Editing a nanobody against an archaeal winged helix protein

The surface this nanobody covers is a patchwork of strands, loops and helix ends, where aromatic side chains lie among polar and acidic ones. It belongs to a winged helix-turn-helix domain-containing protein from Archaea. Every structure and outcome here is a computed view of the interface, not a laboratory measurement.

The target sequence: MGTDRDRVWAGVLRVSNEQAGFSIEEISRVCEELFGEDAPSRDTIDDTVATMIEWNVLESFGFNGGVTYYIRNDEDINP

The starting nanobody: QVQLQESGGGLVQPGGSLTLSCAASGYISSIAIMGWFRQAPGKENEGVAAIDTGRGLTTYADSVKGRFTISRDNAKDTVYLRMNSLKPEDTAIYYCASKLRGQKYNPGFNYWGQGTQVTVSS

Predicted complex (target, then binder):
């Protein structure tokens, strides 16, 4: 992975293939699993997720109070 | 417009099982997520389980993992919540809800059923 933002993208792809909704904390844990000491900072995760929402890659959804969850929009809709 | 109709609630003893159903009608092709929420007396509404409409992946609240299962029929118009090992703490009104695609900054679910009561008591 090239940049810290690329590492966030990898973490999001990994978690989003395993569960429908996921939190920033879950993205962070997957990034730690994938990259160890090279895992992106929480600030970089937050900023990259905000960009992904702006680009319609992610949407937020309310599931349990106090924690924002995200879902990946999949442009390749399965028939 | 999407309409949601729950069924399957009732009274059950601790350790028992129930399955809730939610039939969706109307413009259902626009739904990104279907889910179950519950509200116990004096408590805030909380998410229980959700299923995405694309790949069928699921999300569960920690309090129900291993006990509850959300699923969706092949016609994609009905979701189920199979509830096993029920506890008194699961007593609540259970609501089916749907969230539309393209709501990137609005975390709320767009359409809600009227709710079905689940009571777990000895």
């Amino acid at each position: 992975m090239g940049t810290d933002r690329d590492r966030v993208w990898a973490g999001v792809l990994r978690v989003s293939n395993e569960q429908a909704g996921f939190s920033i904390e879950e993205i962070s844990r997957v990034c730690e699993e994938l990259f160890g000491e090279d895992a992106p900072s929480r600030d970089t995760i937050d900023d990259t997720v905000a960009t992904m929402i702006e680009w319609n890659v992610l949407e937020s959804f309310g599931f349990n109070g106090g924690v924002t969850y995200y879902i990946r929009n999949d442009e390749d809709i399965n028939p | 417009q999407v309409q949601l109709q729950e069924s399957g609630g009732g009274l059950v003893q601790p350790g028992g099982s129930l399955t809730l159903s939610c039939a969706a009608s109307g413009y259902i092709s626009s739904i990104a997520i279907m889910g179950w929420f519950r509200q116990a007396p004096g408590k805030e509404n909380e998410g229980v389980a959700a299923i995405d409409t694309g790949r069928g992946l699921t999300t569960y609240a920690d309090s129900v993992k291993g006990r509850f299962t959300i699923s969706r029929d092949n016609a994609k118009d009905t979701v189920y919540l199979r509830m096993n090992s029920l506890k008194p703490e699961d007593t609540a009104i259970y609501y089916c809800a749907s969230k539309l695609r393209g709501q990137k900054y609005n975390p709320g679910f767009n359409y809600w059923g009227q709710g079905t009561q689940v009571t777990v008591s000895s």

Numbering runs sequentially along each chain, with no antibody scheme. Edits are always to the nanobody, and each design is compared with the working design, the best one so far.

What does I33L do in CDR1? It is predicted to stabilize the complex and becomes the working design. Leucine rests against the target's F61 and I71, just as isoleucine did. With the partners unchanged, the gain may come from shape: leucine branches farther from the backbone and could fit this hydrophobic patch more comfortably.

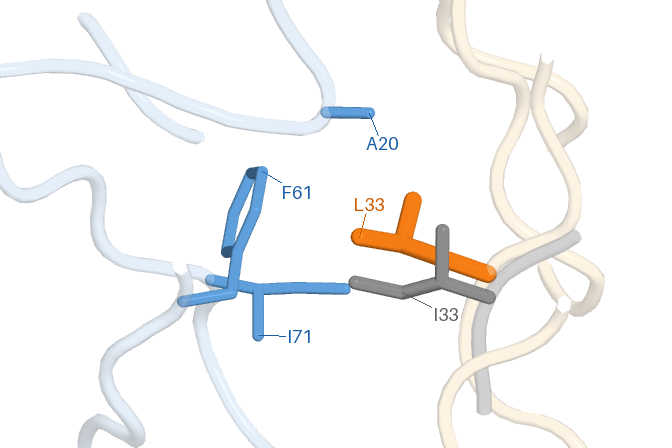
I33L beside target A20, F61 and I71, with the old side chain gray, the new one orange and target residues blue. The close-ups each come from a single predicted structure, whose polar contacts are dashed; a bond that most other predictions lack is treated as absent in the text.

How does Y105K fare in CDR3? It scores level with the working design and is not kept. Tyrosine lies against the target's I53 and hydrogen bonds to E54, while lysine finds no lasting partner. The contacts do not explain why that loss costs nothing.

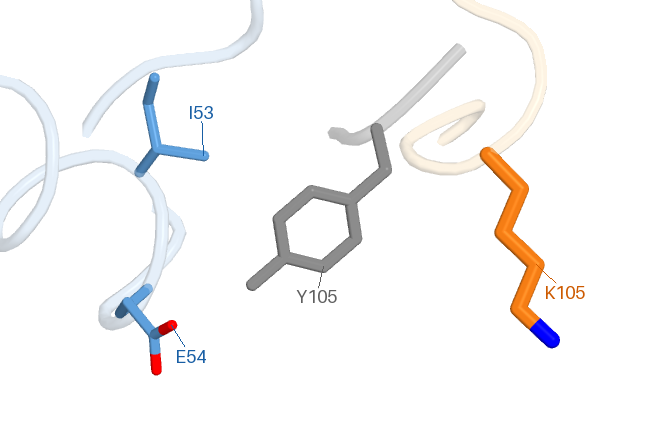
Y105K with target I53 and E54.

What about L57K in CDR2 together with F109Y in CDR3? The pair is predicted to bind more weakly. Leucine spans the target's N17 through A20, whereas lysine lets go of E18 and adds a hydrogen bond to the N17 backbone. Tyrosine stays on the target's F61 and bonds to the G62 backbone. Extra hydrogen bonds need not repay the cost of taking polar groups out of water, though neither edit can be blamed alone.

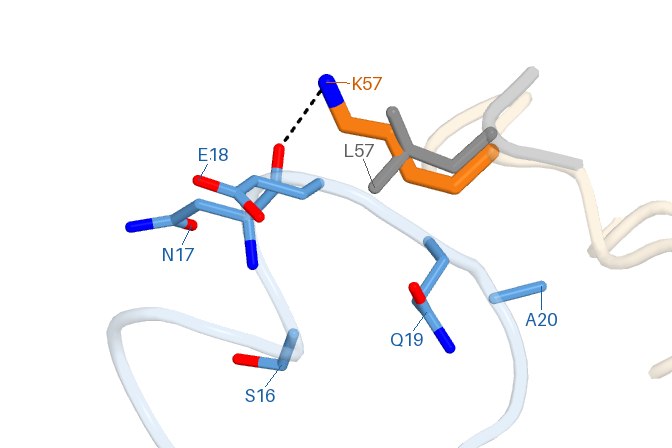
L57K with target S16 through A20.

What happens with F109R alone? Predicted binding is about unchanged, and the edit is dropped. Arginine gives up phenylalanine's contact with the target's F61, and the nanobody shifts. Its framework residues F37 and G47 release target F63, while F37 moves onto F61 and G62 and its L33 reaches target A20. The new arrangement may compensate for what is lost.

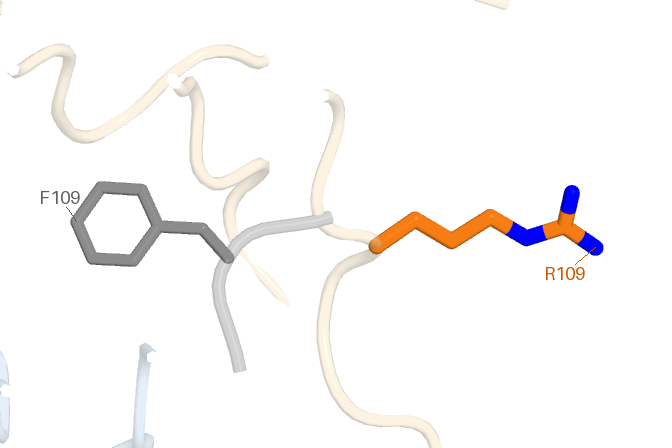
F109R, with the old binder laid onto the new pose and no target residue close enough to draw.

Does T58L change anything in CDR2? It is predicted to destabilize the complex. Both residues make the same backbone hydrogen bond with the target's A20. Farther away, the nanobody's R101 leaves target I77 and its K104 loses a hydrogen bond to N56. The local contacts offer no clear cause.

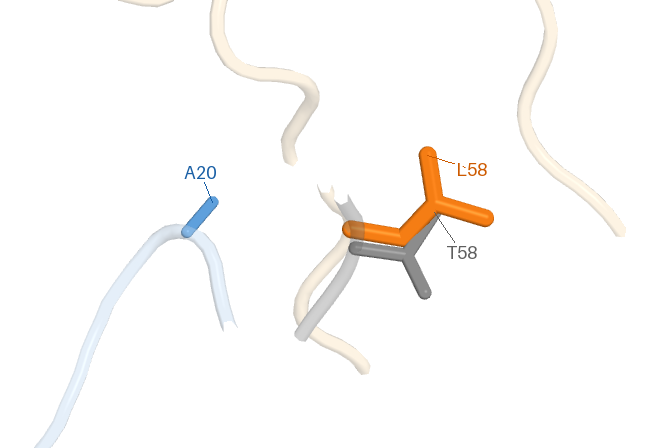
T58L with target A20.

And Q103L, in CDR3? This design scores about the same and is set aside. The backbone hydrogen bond from position 103 to the target's E59 fades to a glancing contact, and the nanobody's K99 loses its bond to the S60 backbone. The same R101 and K104 contacts vanish as with T58L, so their loss alone probably does not explain that earlier decline.

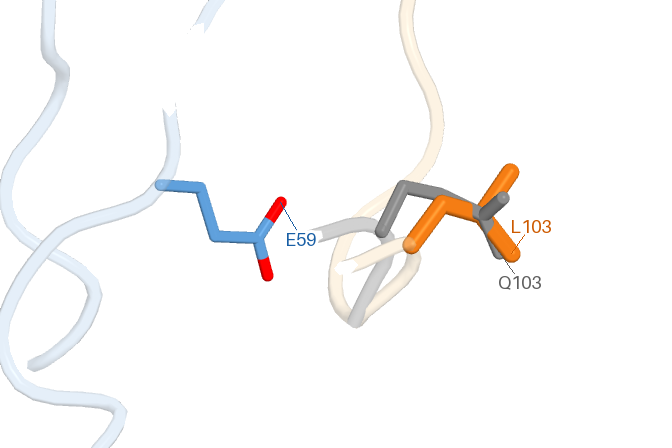
Q103L with target E59.

Where does P107L take CDR3? It is predicted to boost binding and joins I33L in the working design. Leucine preserves proline's contact with the target's F61 and its backbone hydrogen bond with G62, and also leans on S60. The nanobody's K104 gains a backbone-to-backbone bond with S60, though R101 leaves I77. A larger hydrophobic side chain and a freer backbone may help the loop settle along this strand.

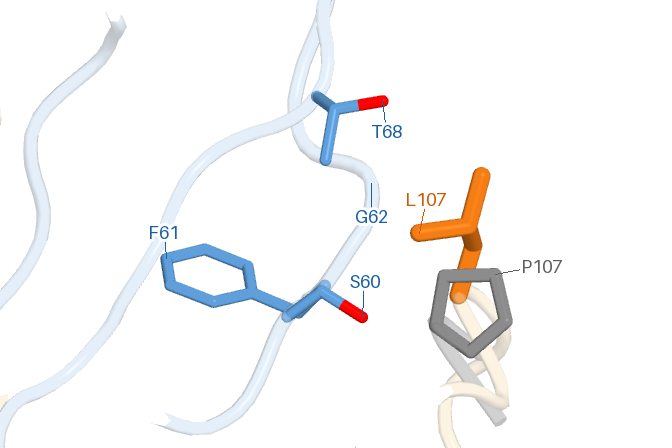
P107L with target S60, F61, G62 and T68.

What comes of Y105A? It scores below the working design. Tyrosine covers the target's I53, but alanine only grazes S60. The nanobody's neighboring K104 also comes away from I53 and E59, while its K99 trades the bond to S60 for a salt bridge with E59. Since lysine was tolerated at 105 earlier, side-chain length may help support the loop even without a steady contact.

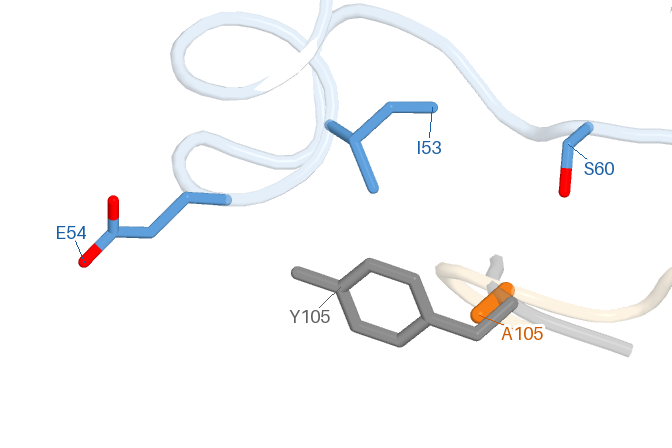
Y105A with target I53, E54 and S60.

How does the complex respond to K99Y in CDR3? The edit is predicted to diminish binding. Both side chains touch the target's F61, but tyrosine hydrogen bonds to E59 where lysine bonded to the S60 backbone. The nanobody's K104 loses N56 and E59, and its L107 lifts off S60. A flexible, positive side chain may suit this spot near a glutamate better than a rigid ring.

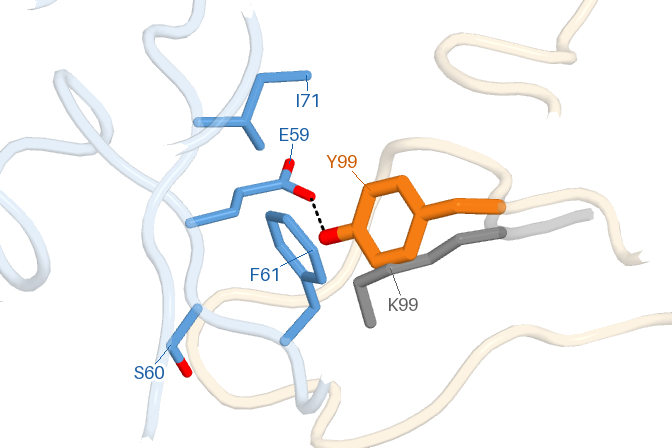
K99Y with target E59, S60, F61 and I71.

What if R55S in CDR2 comes with L107S? Together they are predicted to destabilize the complex. Arginine hydrogen bonds to the target's S16 backbone and to N17, and serine holds neither. At 107, serine keeps the backbone bond with G62 but no longer covers S60 and F61. Both sites lose reach, so either could account for the decline.

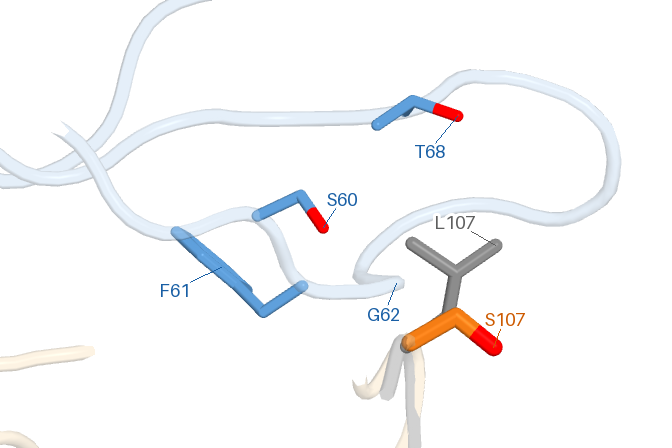
L107S with target S60, F61, G62 and T68.

How do L57A and Y105T work together? This design scores far below the working design. Alanine retains the target's Q19 and A20 but misses N17 and E18, and threonine merely brushes the I53 that tyrosine covered. Hydrogen bonds also disappear from the nanobody's R55 to N17 and from its K104 to E54 and N56. Shrinking both side chains probably loosens CDR2 and CDR3 at once.

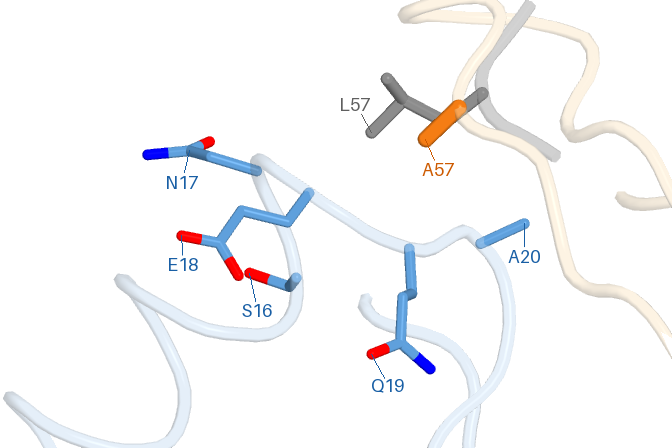
L57A with target S16 through A20.

What follows from R55M with F109L? The pair is predicted to bind far more weakly, and no reliable placement of the nanobody emerges. Methionine lacks the groups arginine uses to bond with the target's S16 and N17, and leucine lacks the ring that meets F61. Without a trustworthy structure, these remain possible causes only.

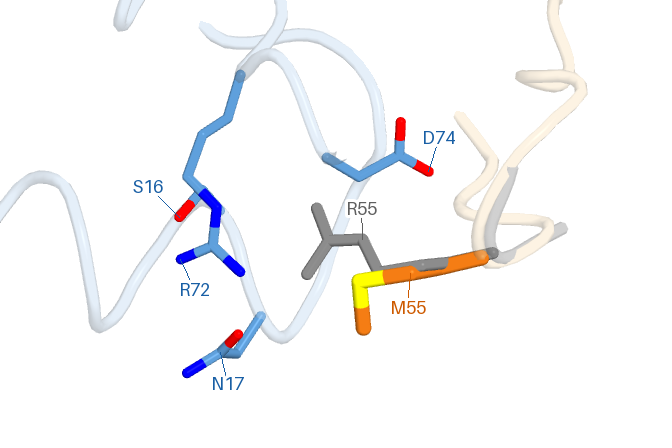
R55M laid onto the earlier design's pose, with target S16, N17, R72 and D74.

And R55Q, paired with L100E in CDR3? The combination is predicted to diminish binding. Glutamine can form hydrogen bonds, yet it keeps no hold on the target's S16 or N17. Position 100 only skims the target's E59 before and after, though glutamate brings a like charge near it. Losing arginine is a recurring suspect, but it is never tested alone.

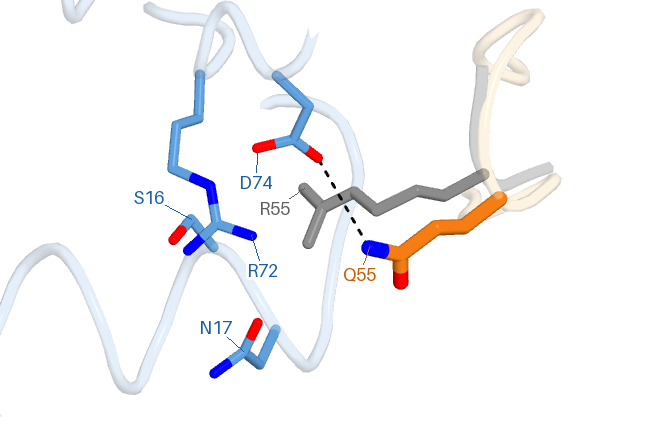
R55Q with target S16, N17, R72 and D74.

What do G54S and T59M do in CDR2? This design is predicted to bind more tightly, and both edits enter the working design. Glycine at 54 only grazes the target's D74, and serine lightly touches D74 and I77. Methionine gives up threonine's hydrogen bond to the target's G21 backbone, but stays against G21 and F63 and extends to F61 and Y69. A flexible hydrophobic chain among aromatic rings is a plausible source of the gain, although the two edits cannot be separated.

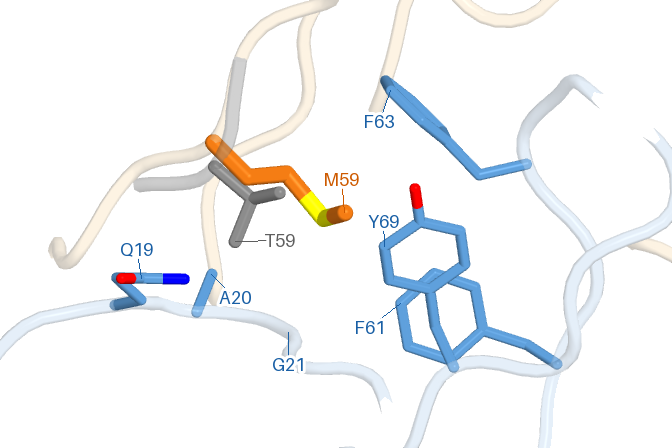
T59M with target Q19, A20, G21, F61, F63 and Y69.

Does N110D matter in CDR3? Predicted binding holds steady, and the working design stays as it is. Neither asparagine nor aspartate engages the target, so the added charge presumably has little to act on.

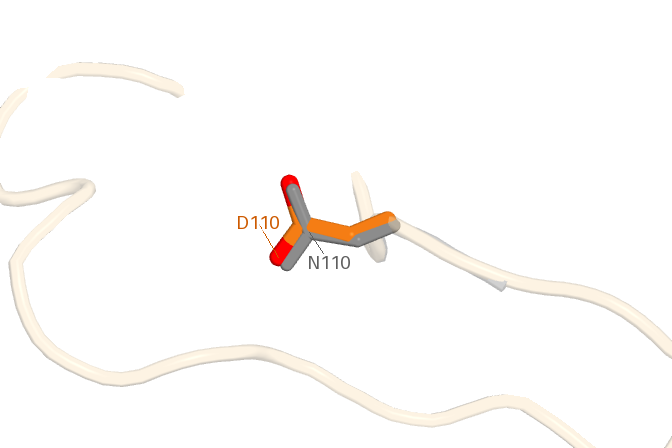
N110D, with no target residue close enough to draw.

What about T53A in CDR2? It scores on a par with the working design and is not adopted. Position 53 has no lasting target contact either way, which may be why trimming it costs nothing.

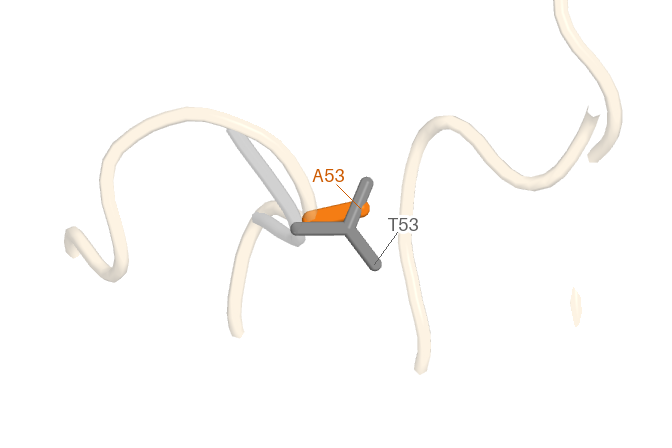
T53A, with no target residue close enough to draw.

How does the neighboring D52S fare? The predicted stability of the complex is much the same, so aspartate stays. It rests on the target's A20, while serine only brushes A20 and I71. Neither that contact nor the negative charge appears essential.

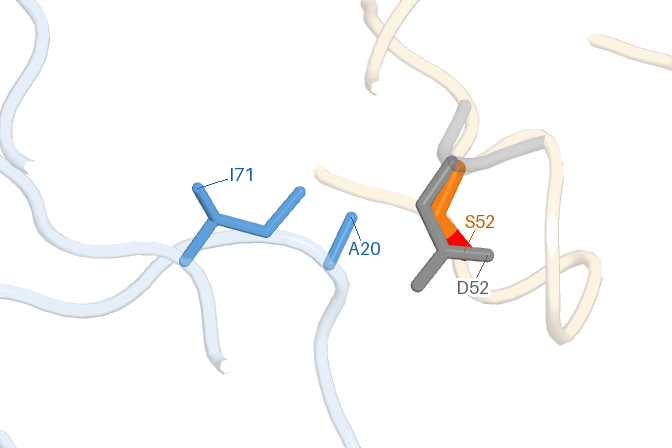
D52S with target A20 and I71.

What is the effect of M34T in CDR1? It leaves predicted binding about where it was and is not retained. Although it sits next to the nanobody's L33, position 34 makes no steady contact with the target as either residue.

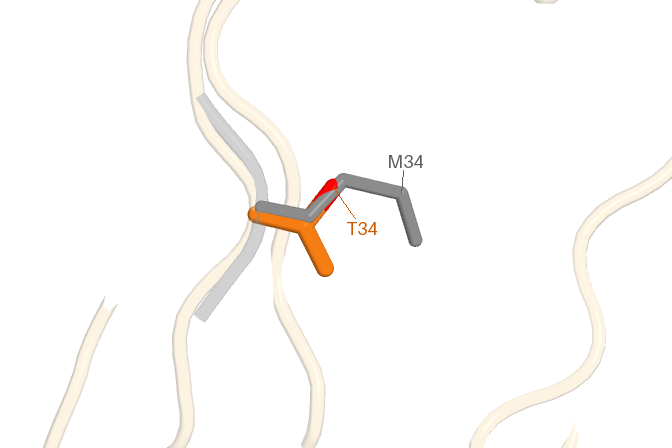
M34T, with no target residue close enough to draw.

Does L107I make a difference? The two designs score about alike, and leucine remains. Isoleucine keeps the target's F61 and the backbone bond with G62 but leaves S60, while the nanobody's K99 gains a salt bridge with E59. Either of these hydrophobic shapes seems to serve.

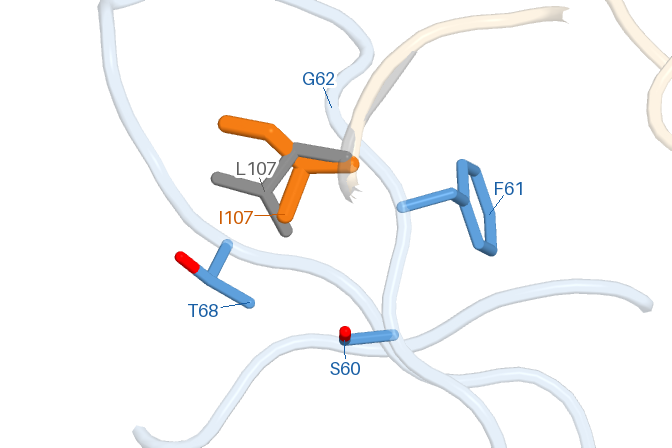
L107I with target S60, F61, G62 and T68.

The best design overall carries I33L, G54S, T59M and P107L. It scores far above the starting nanobody, and its interface is modelled with confidence.

Its sequence: QVQLQESGGGLVQPGGSLTLSCAASGYISSIALMGWFRQAPGKENEGVAAIDTSRGLTMYADSVKGRFTISRDNAKDTVYLRMNSLKPEDTAIYYCASKLRGQKYNLGFNYWGQGTQVTVSS

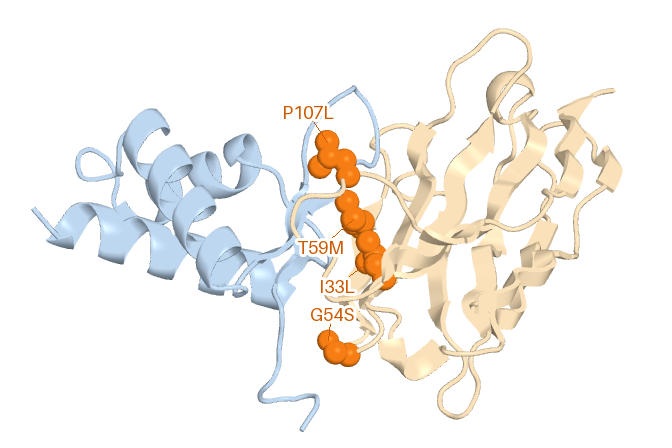
The whole final complex, with the target pale blue, the binder pale orange and side chains that differ from the start as orange spheres.

So what does this target want? The predictions favor hydrophobic cover around its F61 and the nearby F63, Y69 and I71. On the nanobody, that means leucine at 33, leucine or isoleucine at 107, and methionine at 59, tested only alongside serine at 54. Its F37 and F109 add aromatic contacts, though arginine at 109 is tolerated with a shifted pose.

Around that center, the predictions favor keeping the nanobody's K99 and T58 and a long side chain at 105. Its R55 and L57 also look worth preserving, on the evidence of paired edits. In the final model, R55 bonds to target S16 and N17 and forms a salt bridge with D74, despite the like charge of R72 nearby. Backbone hydrogen bonds from the nanobody's G47, T58, K104 and L107 align it with target F63, A20, S60 and G62, respectively.

The changes to avoid, by these predictions, are tyrosine at 99, leucine at 58, alanine at 105, and combinations that replace R55 or L57. Positions 34, 52, 53, 103 and 110 each accept the substitution tried, with no predicted gain.